# Fitting a helical minibinder to ribosome-binding factor A

Charged side chains are comfortable in water, and so is exposed backbone. A binder that covers them has to replace the water it displaces with suitable partners. This site on ribosome-binding factor A, from the Patescibacteria group, poses that problem: its helices carry many acids and bases, while its strands mix polar and hydrophobic residues.

The target sequence is: MTLRQDKVKENIRNIIAQFLRSESNRLSLITVTRVDVSSDLKKATIFVSVLPESGEESALNFLKRRRKDARDYLRKKLSMRSIPFIDFEIDYGEKNRQRIDELSQES

The starting design, a 91-residue minibinder, is: SKEEDEEIKMSIISFPLRVAKKHLLKIVERAETKKQRKQAIKMLRKAHKKMQRTVRKKAKKYGLSKFSERYVLNVVADIFNQLIEMVRAKQ

Here is the predicted structure of the unmutated complex.
Amino acid sequence: MTLRQDKVKENIRNIIAQFLRSESNRLSLITVTRVDVSSDLKKATIFVSVLPESGEESALNFLKRRRKDARDYLRKKLSMRSIPFIDFEIDYGEKNRQRIDELSQES
Amino acid sequence: SKEEDEEIKMSIISFPLRVAKKHLLKIVERAETKKQRKQAIKMLRKAHKKMQRTVRKKAKKYGLSKFSERYVLNVVADIFNQLIEMVRAKQ
């Protein structure tokens, strides 16, 4: 179960990153940092990091409008019998770690 | 647990990447002229190779699984590909 779930997460991350690259407006760096998949494989949450931070809300709104397109893309690439519904969230854990790193590095 | 240890290893290896993202974005922001954009892409490709070596070296050092190592390398590649495309889009 854990190995299968890790492989599913890896595949979803790579496919969704490919989708996002094809849809990029080239104005923000959008990184898929983490993927959580429900135990029943019915829902996948794609966590993203957006830089610059000023583009974060716009990027998230764009991604949420494209959830069905992202799922359709995943369906084309993934050979699973059931394709999870996709949602996007900001990776707040990564943001908090990044803030701490910035404080450590500023002179 | 085994899953917890793997997450710790991935966090250690991913830490320099998170720190580097803002620095790398400044390289993109500074590249305005054609000559500067060409140089920025060269710098980004060099940084990508260096980051790949660092990830592979740390993955071996900390015993990261091949799936987790590939996952981190793919995140790294995605970041650098996006940065290069952002430079190209500034035309």
């Amino acid at each position: 179960m854990t190995l299968r779930q890790d492989k599913v997460k890896e595949n979803i991350r790579n496919i969704i990153a490919q989708f996002l690259r094809s849809e990029s407006n080239r104005l923000s760096l959008i990184t898929v940092t983490r993927v959580d998949v429900s135990s029943d494989l019915k829902k996948a949450t794609i966590f993203v990091s957006v830089l610059p931070e000023s583009g974060e809300e716009s990027a998230l709104n764009f991604l949420k409008r494209r959830r069905k397109d992202a799922r359709d893309y995943l369906r084309k690439k993934l050979s699973m019998r059931s394709i999870p519904f996709i949602d996007f969230e900001i990776d707040y854990g990564e943001k908090n770690r990044q803030r701490i790193d910035e404080l450590s590095q500023e002179s | 647990s085994k899953e917890e240890d793997e997450e710790i290893k991935m966090s250690i290896i991913s830490f320099p990447l998170r720190v580097a993202k803002k620095h790398l974005l400044k390289i993109v922001e500074r590249a305005e002229t054609k000559k500067q954009r060409k140089q920025a892409i060269k710098m980004l490709r060099k940084a990508h190779k260096k980051m790949q070596r660092t990830v592979r070296k740390k993955a071996k050092k900390y015993g990261l699984s091949k799936f987790s190592e590939r996952y981190v390398l793919n995140v790294v590649a995605d970041i650098f590909n996006q940065l290069i495309e952002m430079v190209r889009a500034k035309q």

All structures and effects on binding here are computed, not measured. Each variant is made from the current lead, the best design so far, and compared with it.

## Along the binder's third helix

The first mutation is R70Q, and its predicted effect is a looser hold on the target. The binder's R70 forms a salt bridge with E10 on a target helix. Glutamine is polar but neutral, so it cannot supply that charge pairing, and the variant has no reliable placement on the target.

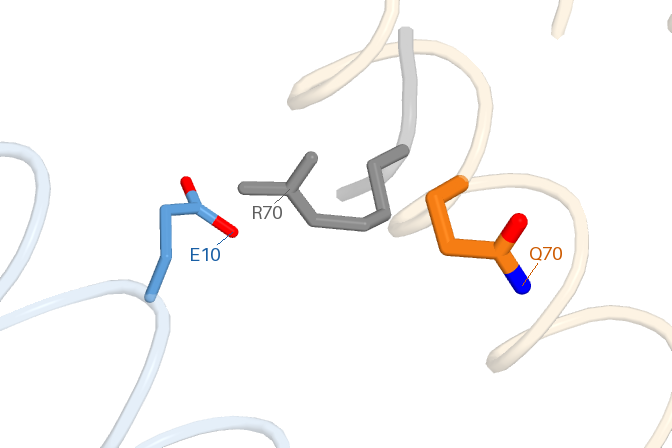
R70Q beside target E10, with the old side chain in gray, the new one in orange and the target in blue. Each close-up shows one of several predicted models, with close polar atoms joined by dashes; the text counts only contacts that most of the models share.

The M86D variant's predicted affinity is far lower than the current lead's. Methionine rests against R26 in a target loop, whereas the aspartate variant cannot be positioned with confidence. An acid near arginine sounds attractive, but this spot may need a larger, nonpolar group against the arginine's carbon chain.

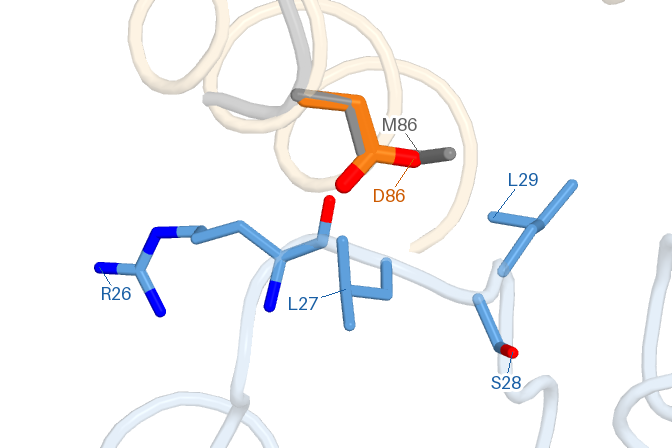
M86D laid onto the earlier design's pose, with target R26, L27, S28 and L29.

L83I performs on par with the current lead in the calculations. Leucine only grazes the target's L29, and isoleucine, which branches nearer the backbone, settles against it. The fuller contact brings no evident gain, so leucine stays.

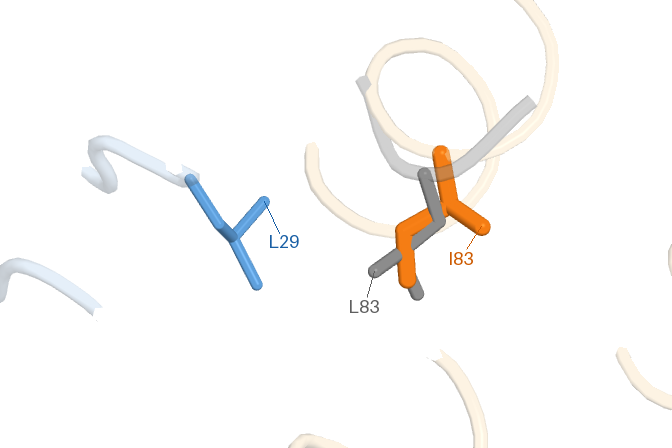
L83I next to target L29.

With E85Y, affinity is expected to decrease. The binder's glutamate forms a salt bridge with target R26, and the tyrosine variant yields no dependable bound structure. Trading a negative charge for a bulky neutral ring is the likely cause.

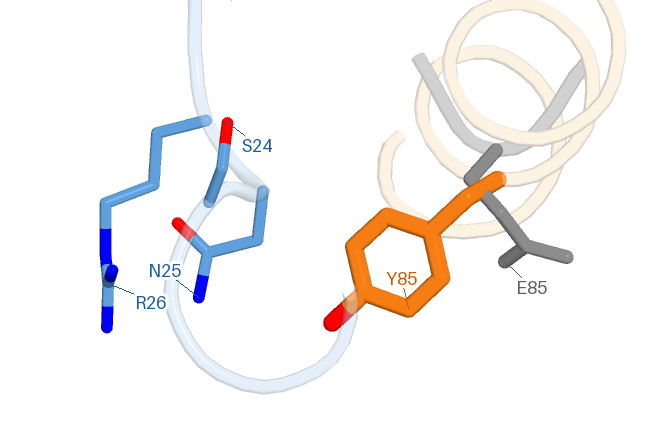
E85Y with target S24, N25 and R26.

If E85D is made, the current lead is predicted to be outperformed. Aspartate keeps the salt bridge to target R26, lies against that residue and also pairs with R21. Elsewhere, binder R18 gains a salt bridge to target D101. The shorter acid seems to place its charge better between the arginines, and E85D is carried forward.

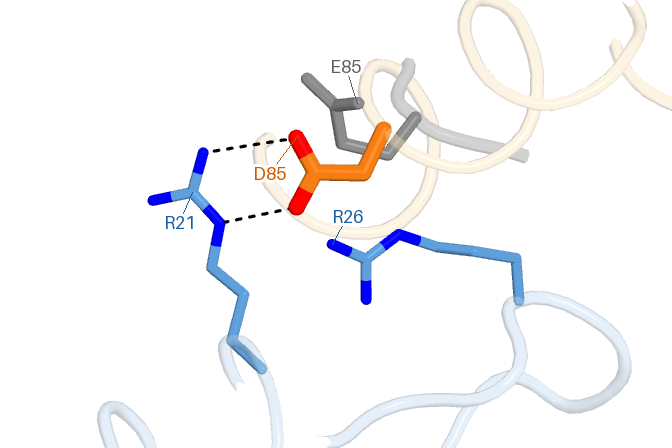
E85D with target R21 and R26.

## The flanks of the site and the second helix

Next comes F67L, which leaves the modelled hold neither tighter nor looser. On the binder's third helix, phenylalanine leans against target D6 and E10. Leucine keeps those contacts and also reaches K7, which suggests that an aromatic ring is optional here. The lead retains F67.

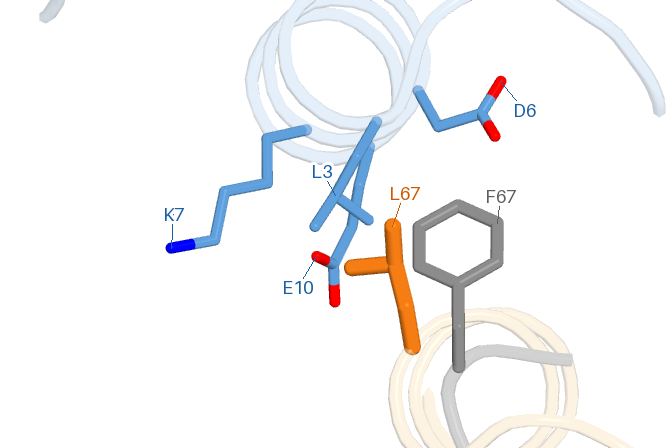
F67L among target L3, D6, K7 and E10.

The M86F variant's computed affinity is about the same as the current lead's. The ring extends methionine's contact with target R26 to S28 and L29. However, binder I79 loses touch with L29, and binder D85 loses its salt bridge to R26. Gains and losses may cancel, and the mutation is not kept.

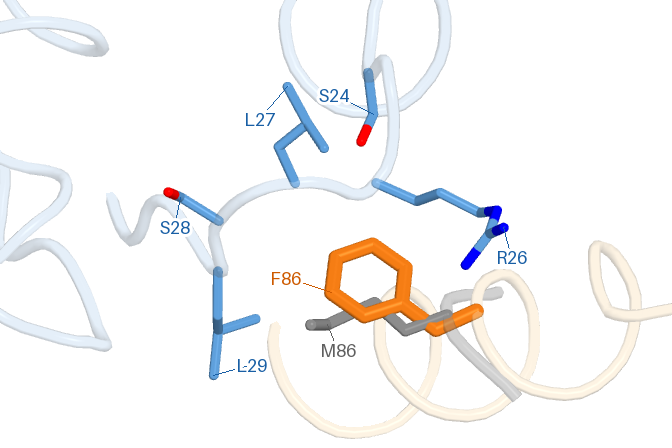
M86F with target S24, R26, L27, S28 and L29.

R53K is predicted to perform on a level with the current lead. This position lies on the binder's second helix, where neither arginine nor lysine makes lasting contact with the target. The swap also preserves charge, so there is little to notice, and R53 remains.

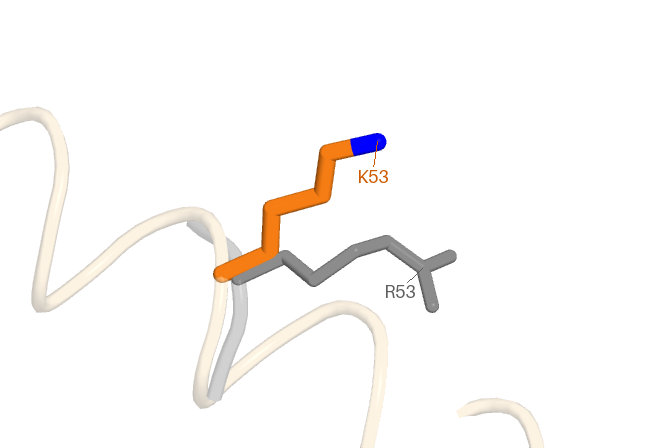
R53K, with no target residue close enough to draw.

## The third helix against the target's helix and strand

With R70L, predicted affinity drops. The salt bridge to target E10 gives way to a glancing contact, presumably because leucine has nothing to offer a carboxylate.

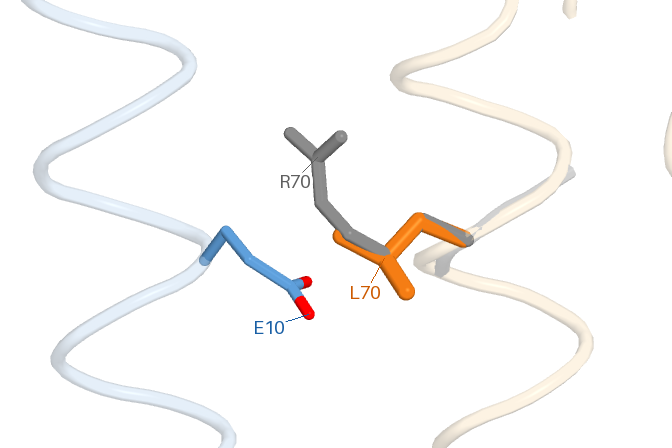
R70L beside target E10.

If R70K is made, the current lead is expected to remain the better binder. Lysine keeps the positive charge but only brushes target E10, and the bridge from binder D85 to target R26 also disappears. With glutamine, leucine and lysine all falling short, the position appears to need arginine's reach or its forked hydrogen-bonding head.

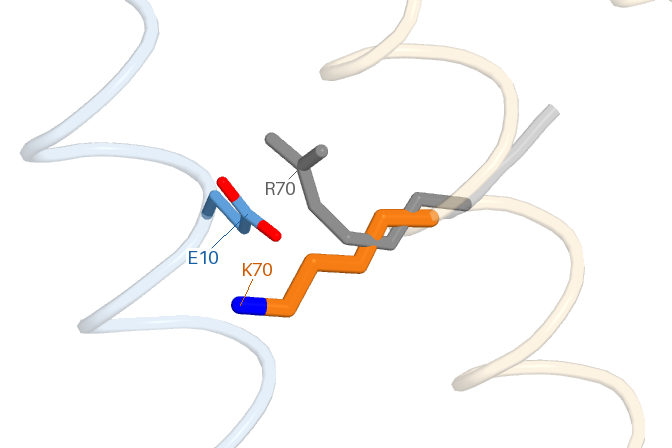
R70K beside target E10.

The next mutation is D78G, and the computed hold is far looser. The binder's aspartate sits only lightly against target R13, A17, I30 and T31, yet the glycine variant has no trustworthy binding arrangement. Those faint contacts do not explain so large a loss. One possibility is that glycine's flexibility destabilizes the third helix.

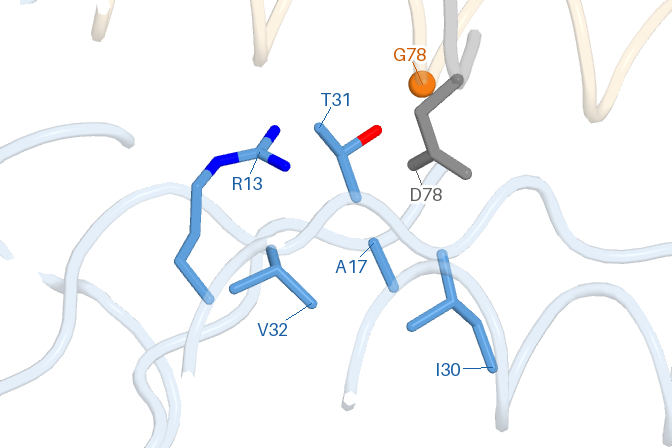
D78G with target R13, A17, I30, T31 and V32.

The V75A variant's modelled affinity is lower than the current lead's. Valine presses against target R13, which alanine can hardly reach, and binder D85 again loses its salt bridge to target R26. Valine's extra carbons probably provide a useful surface for the arginine's long side chain.

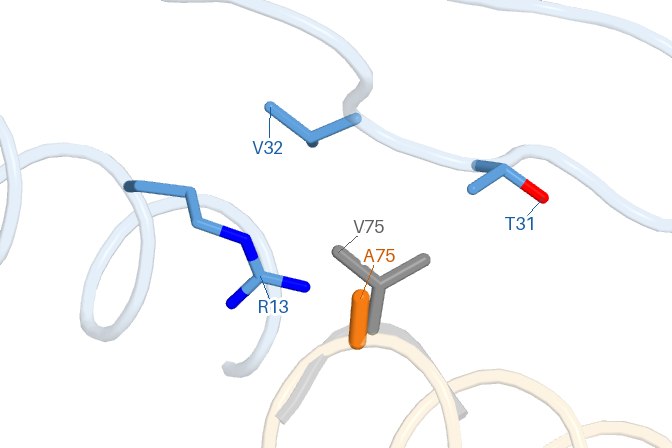
V75A near target R13, T31 and V32.

L83E performs far worse than the current lead in the predictions. Leucine makes just marginal contact with target L29, but with glutamate the binder's placement becomes uncertain. Since isoleucine is tolerated, the position seems to need hydrophobic character, perhaps for the binder's own folding as much as for the interface.

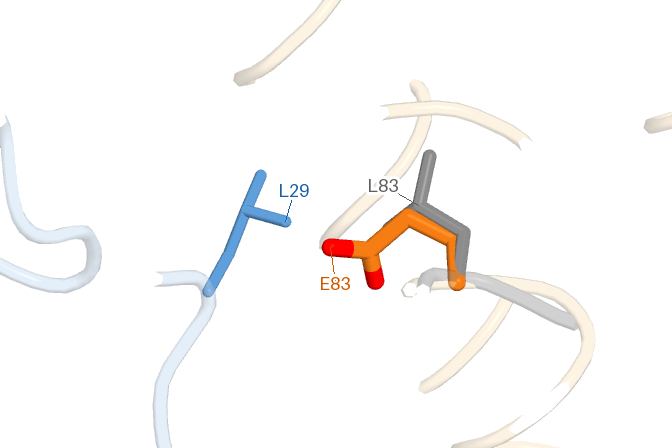
L83E laid onto the earlier design's pose, next to target L29.

With I79W, affinity is expected to fall sharply. Isoleucine nestles against L29 and T31 on a target strand, while the tryptophan variant gives no convincing complex. The large, rigid ring probably cannot fit the same space. The current lead still carries E85D alone.

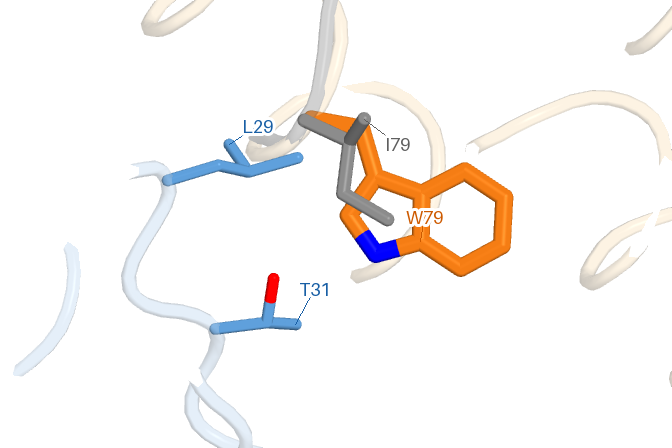
I79W with target L29 and T31.

## Along the target's strand backbone

If M10Q is made, the current lead is predicted to be outperformed by a wide margin. Methionine, on the binder's first helix, has no consistent contact with the target. Glutamine hydrogen-bonds to the backbone of target T33 and lies against R34. Its amide apparently satisfies a backbone group that methionine's largely nonpolar side chain cannot.

Nearby contacts change too. Binder S14 gains a hydrogen bond to target E94 and, through its backbone, to Q98, while binder L17 meets target T31. Binder F15 leaves target D101, and binder R18 parts from target E94 and from the like-charged R97, which may relieve some repulsion. Several of these changes could contribute, and M10Q joins E85D in the lead.

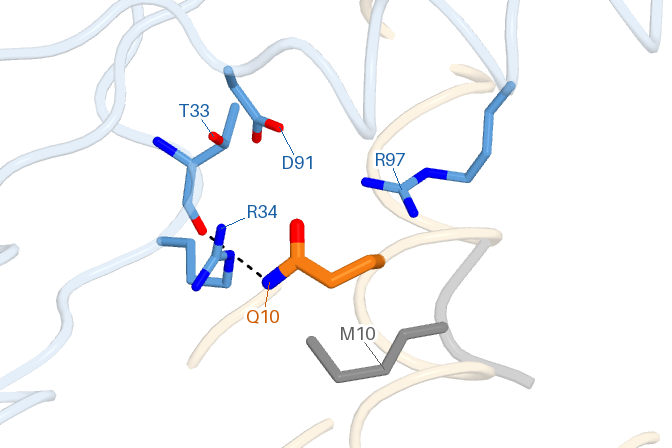
M10Q with the old binder laid onto the new pose, showing target T33, R34, D91 and R97.

The next change is Y71W, and the predicted hold is essentially unchanged. Tyrosine, on the third helix, contacts target E10 and R13 and hydrogen-bonds to the backbone of T33. Tryptophan does the same and spreads onto K9, R34 and V35, but binder Q10 loses contact with target R34, as does binder F67 with target K7. The larger ring seems to gain at its neighbors' expense, and Y71 stays.

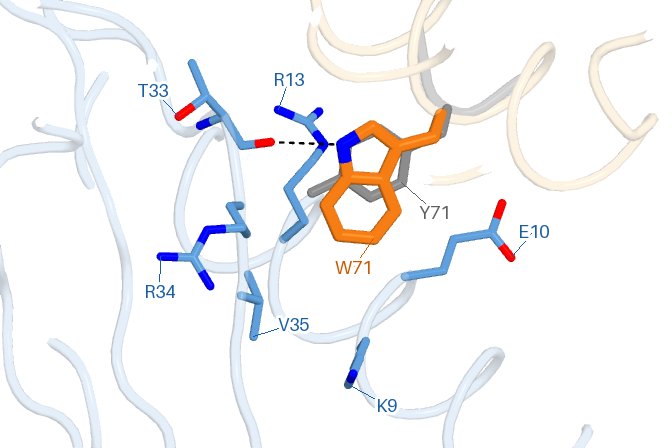
Y71W among target K9, E10, R13, T33, R34 and V35.

The Q82W variant's computed affinity is lower than the current lead's. Glutamine, also on the third helix, touches target L29 and hydrogen-bonds to the backbone of I30. Tryptophan instead bonds to the backbone of R26 and contacts S28, L29, L51 and P52, and the binder shifts on the target.

In that arrangement, binder K21 gains a salt bridge to target E53, and binder F67 meets target N14. However, the hydrogen bonds from binder Q10 to target T33 and from binder S14 to target Q98 vanish, along with binder L17's contact with target E94. The new interactions apparently fail to repay those losses, so Q82 stays.

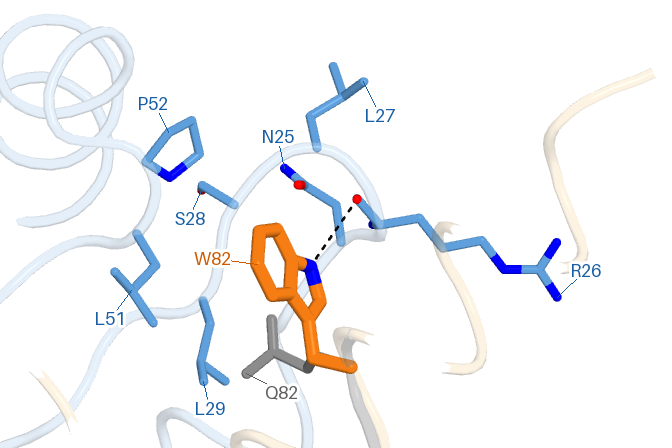
Q82W with the old binder laid onto the new pose, showing target N25 through L29, L51 and P52.

## The whole interface

The best design is M10Q/E85D, which is predicted to bind far better than the starting design and has a confidently modelled interface.

Its sequence is: SKEEDEEIKQSIISFPLRVAKKHLLKIVERAETKKQRKQAIKMLRKAHKKMQRTVRKKAKKYGLSKFSERYVLNVVADIFNQLIDMVRAKQ

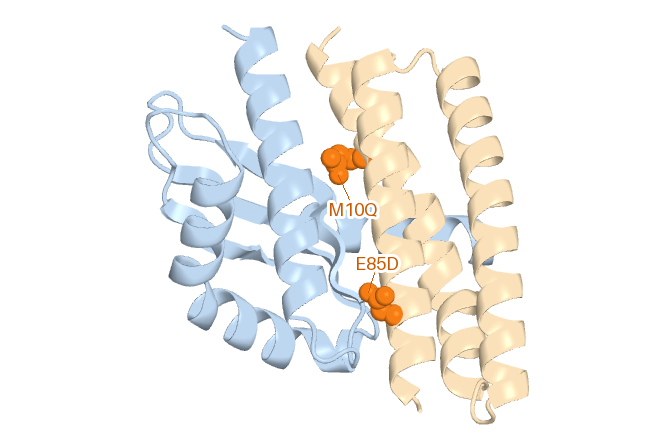
The final complex, with the target in pale blue, the binder in pale orange and the M10Q/E85D side chains as orange spheres.

The predictions favor a binder that offers hydrogen bonds to the target's strand backbone: Q10 and Y71 to target T33, and Q82 to target I30. Around these they favor well-fitted charges, namely arginine at binder position 70 for target E10, and aspartate at 85, which in the final complex pairs with target R21 and rests against R26. The first helix adds salt bridges from R18 and K21 to target D101 and E102, though no variant tests those positions directly.

Between the polar contacts, the predictions favor nonpolar side chains of suitable size on the binder: valine at 75, isoleucine at 79, leucine or isoleucine at 83, and methionine or phenylalanine at 86. They disfavor acids at 83 and 86, alanine at 75, glycine at 78, tyrosine at 85, tryptophan at 79 or 82, and even lysine in place of R70. Simply touching more of the target, as the substitutions at 67 and 71 do, brings no predicted gain.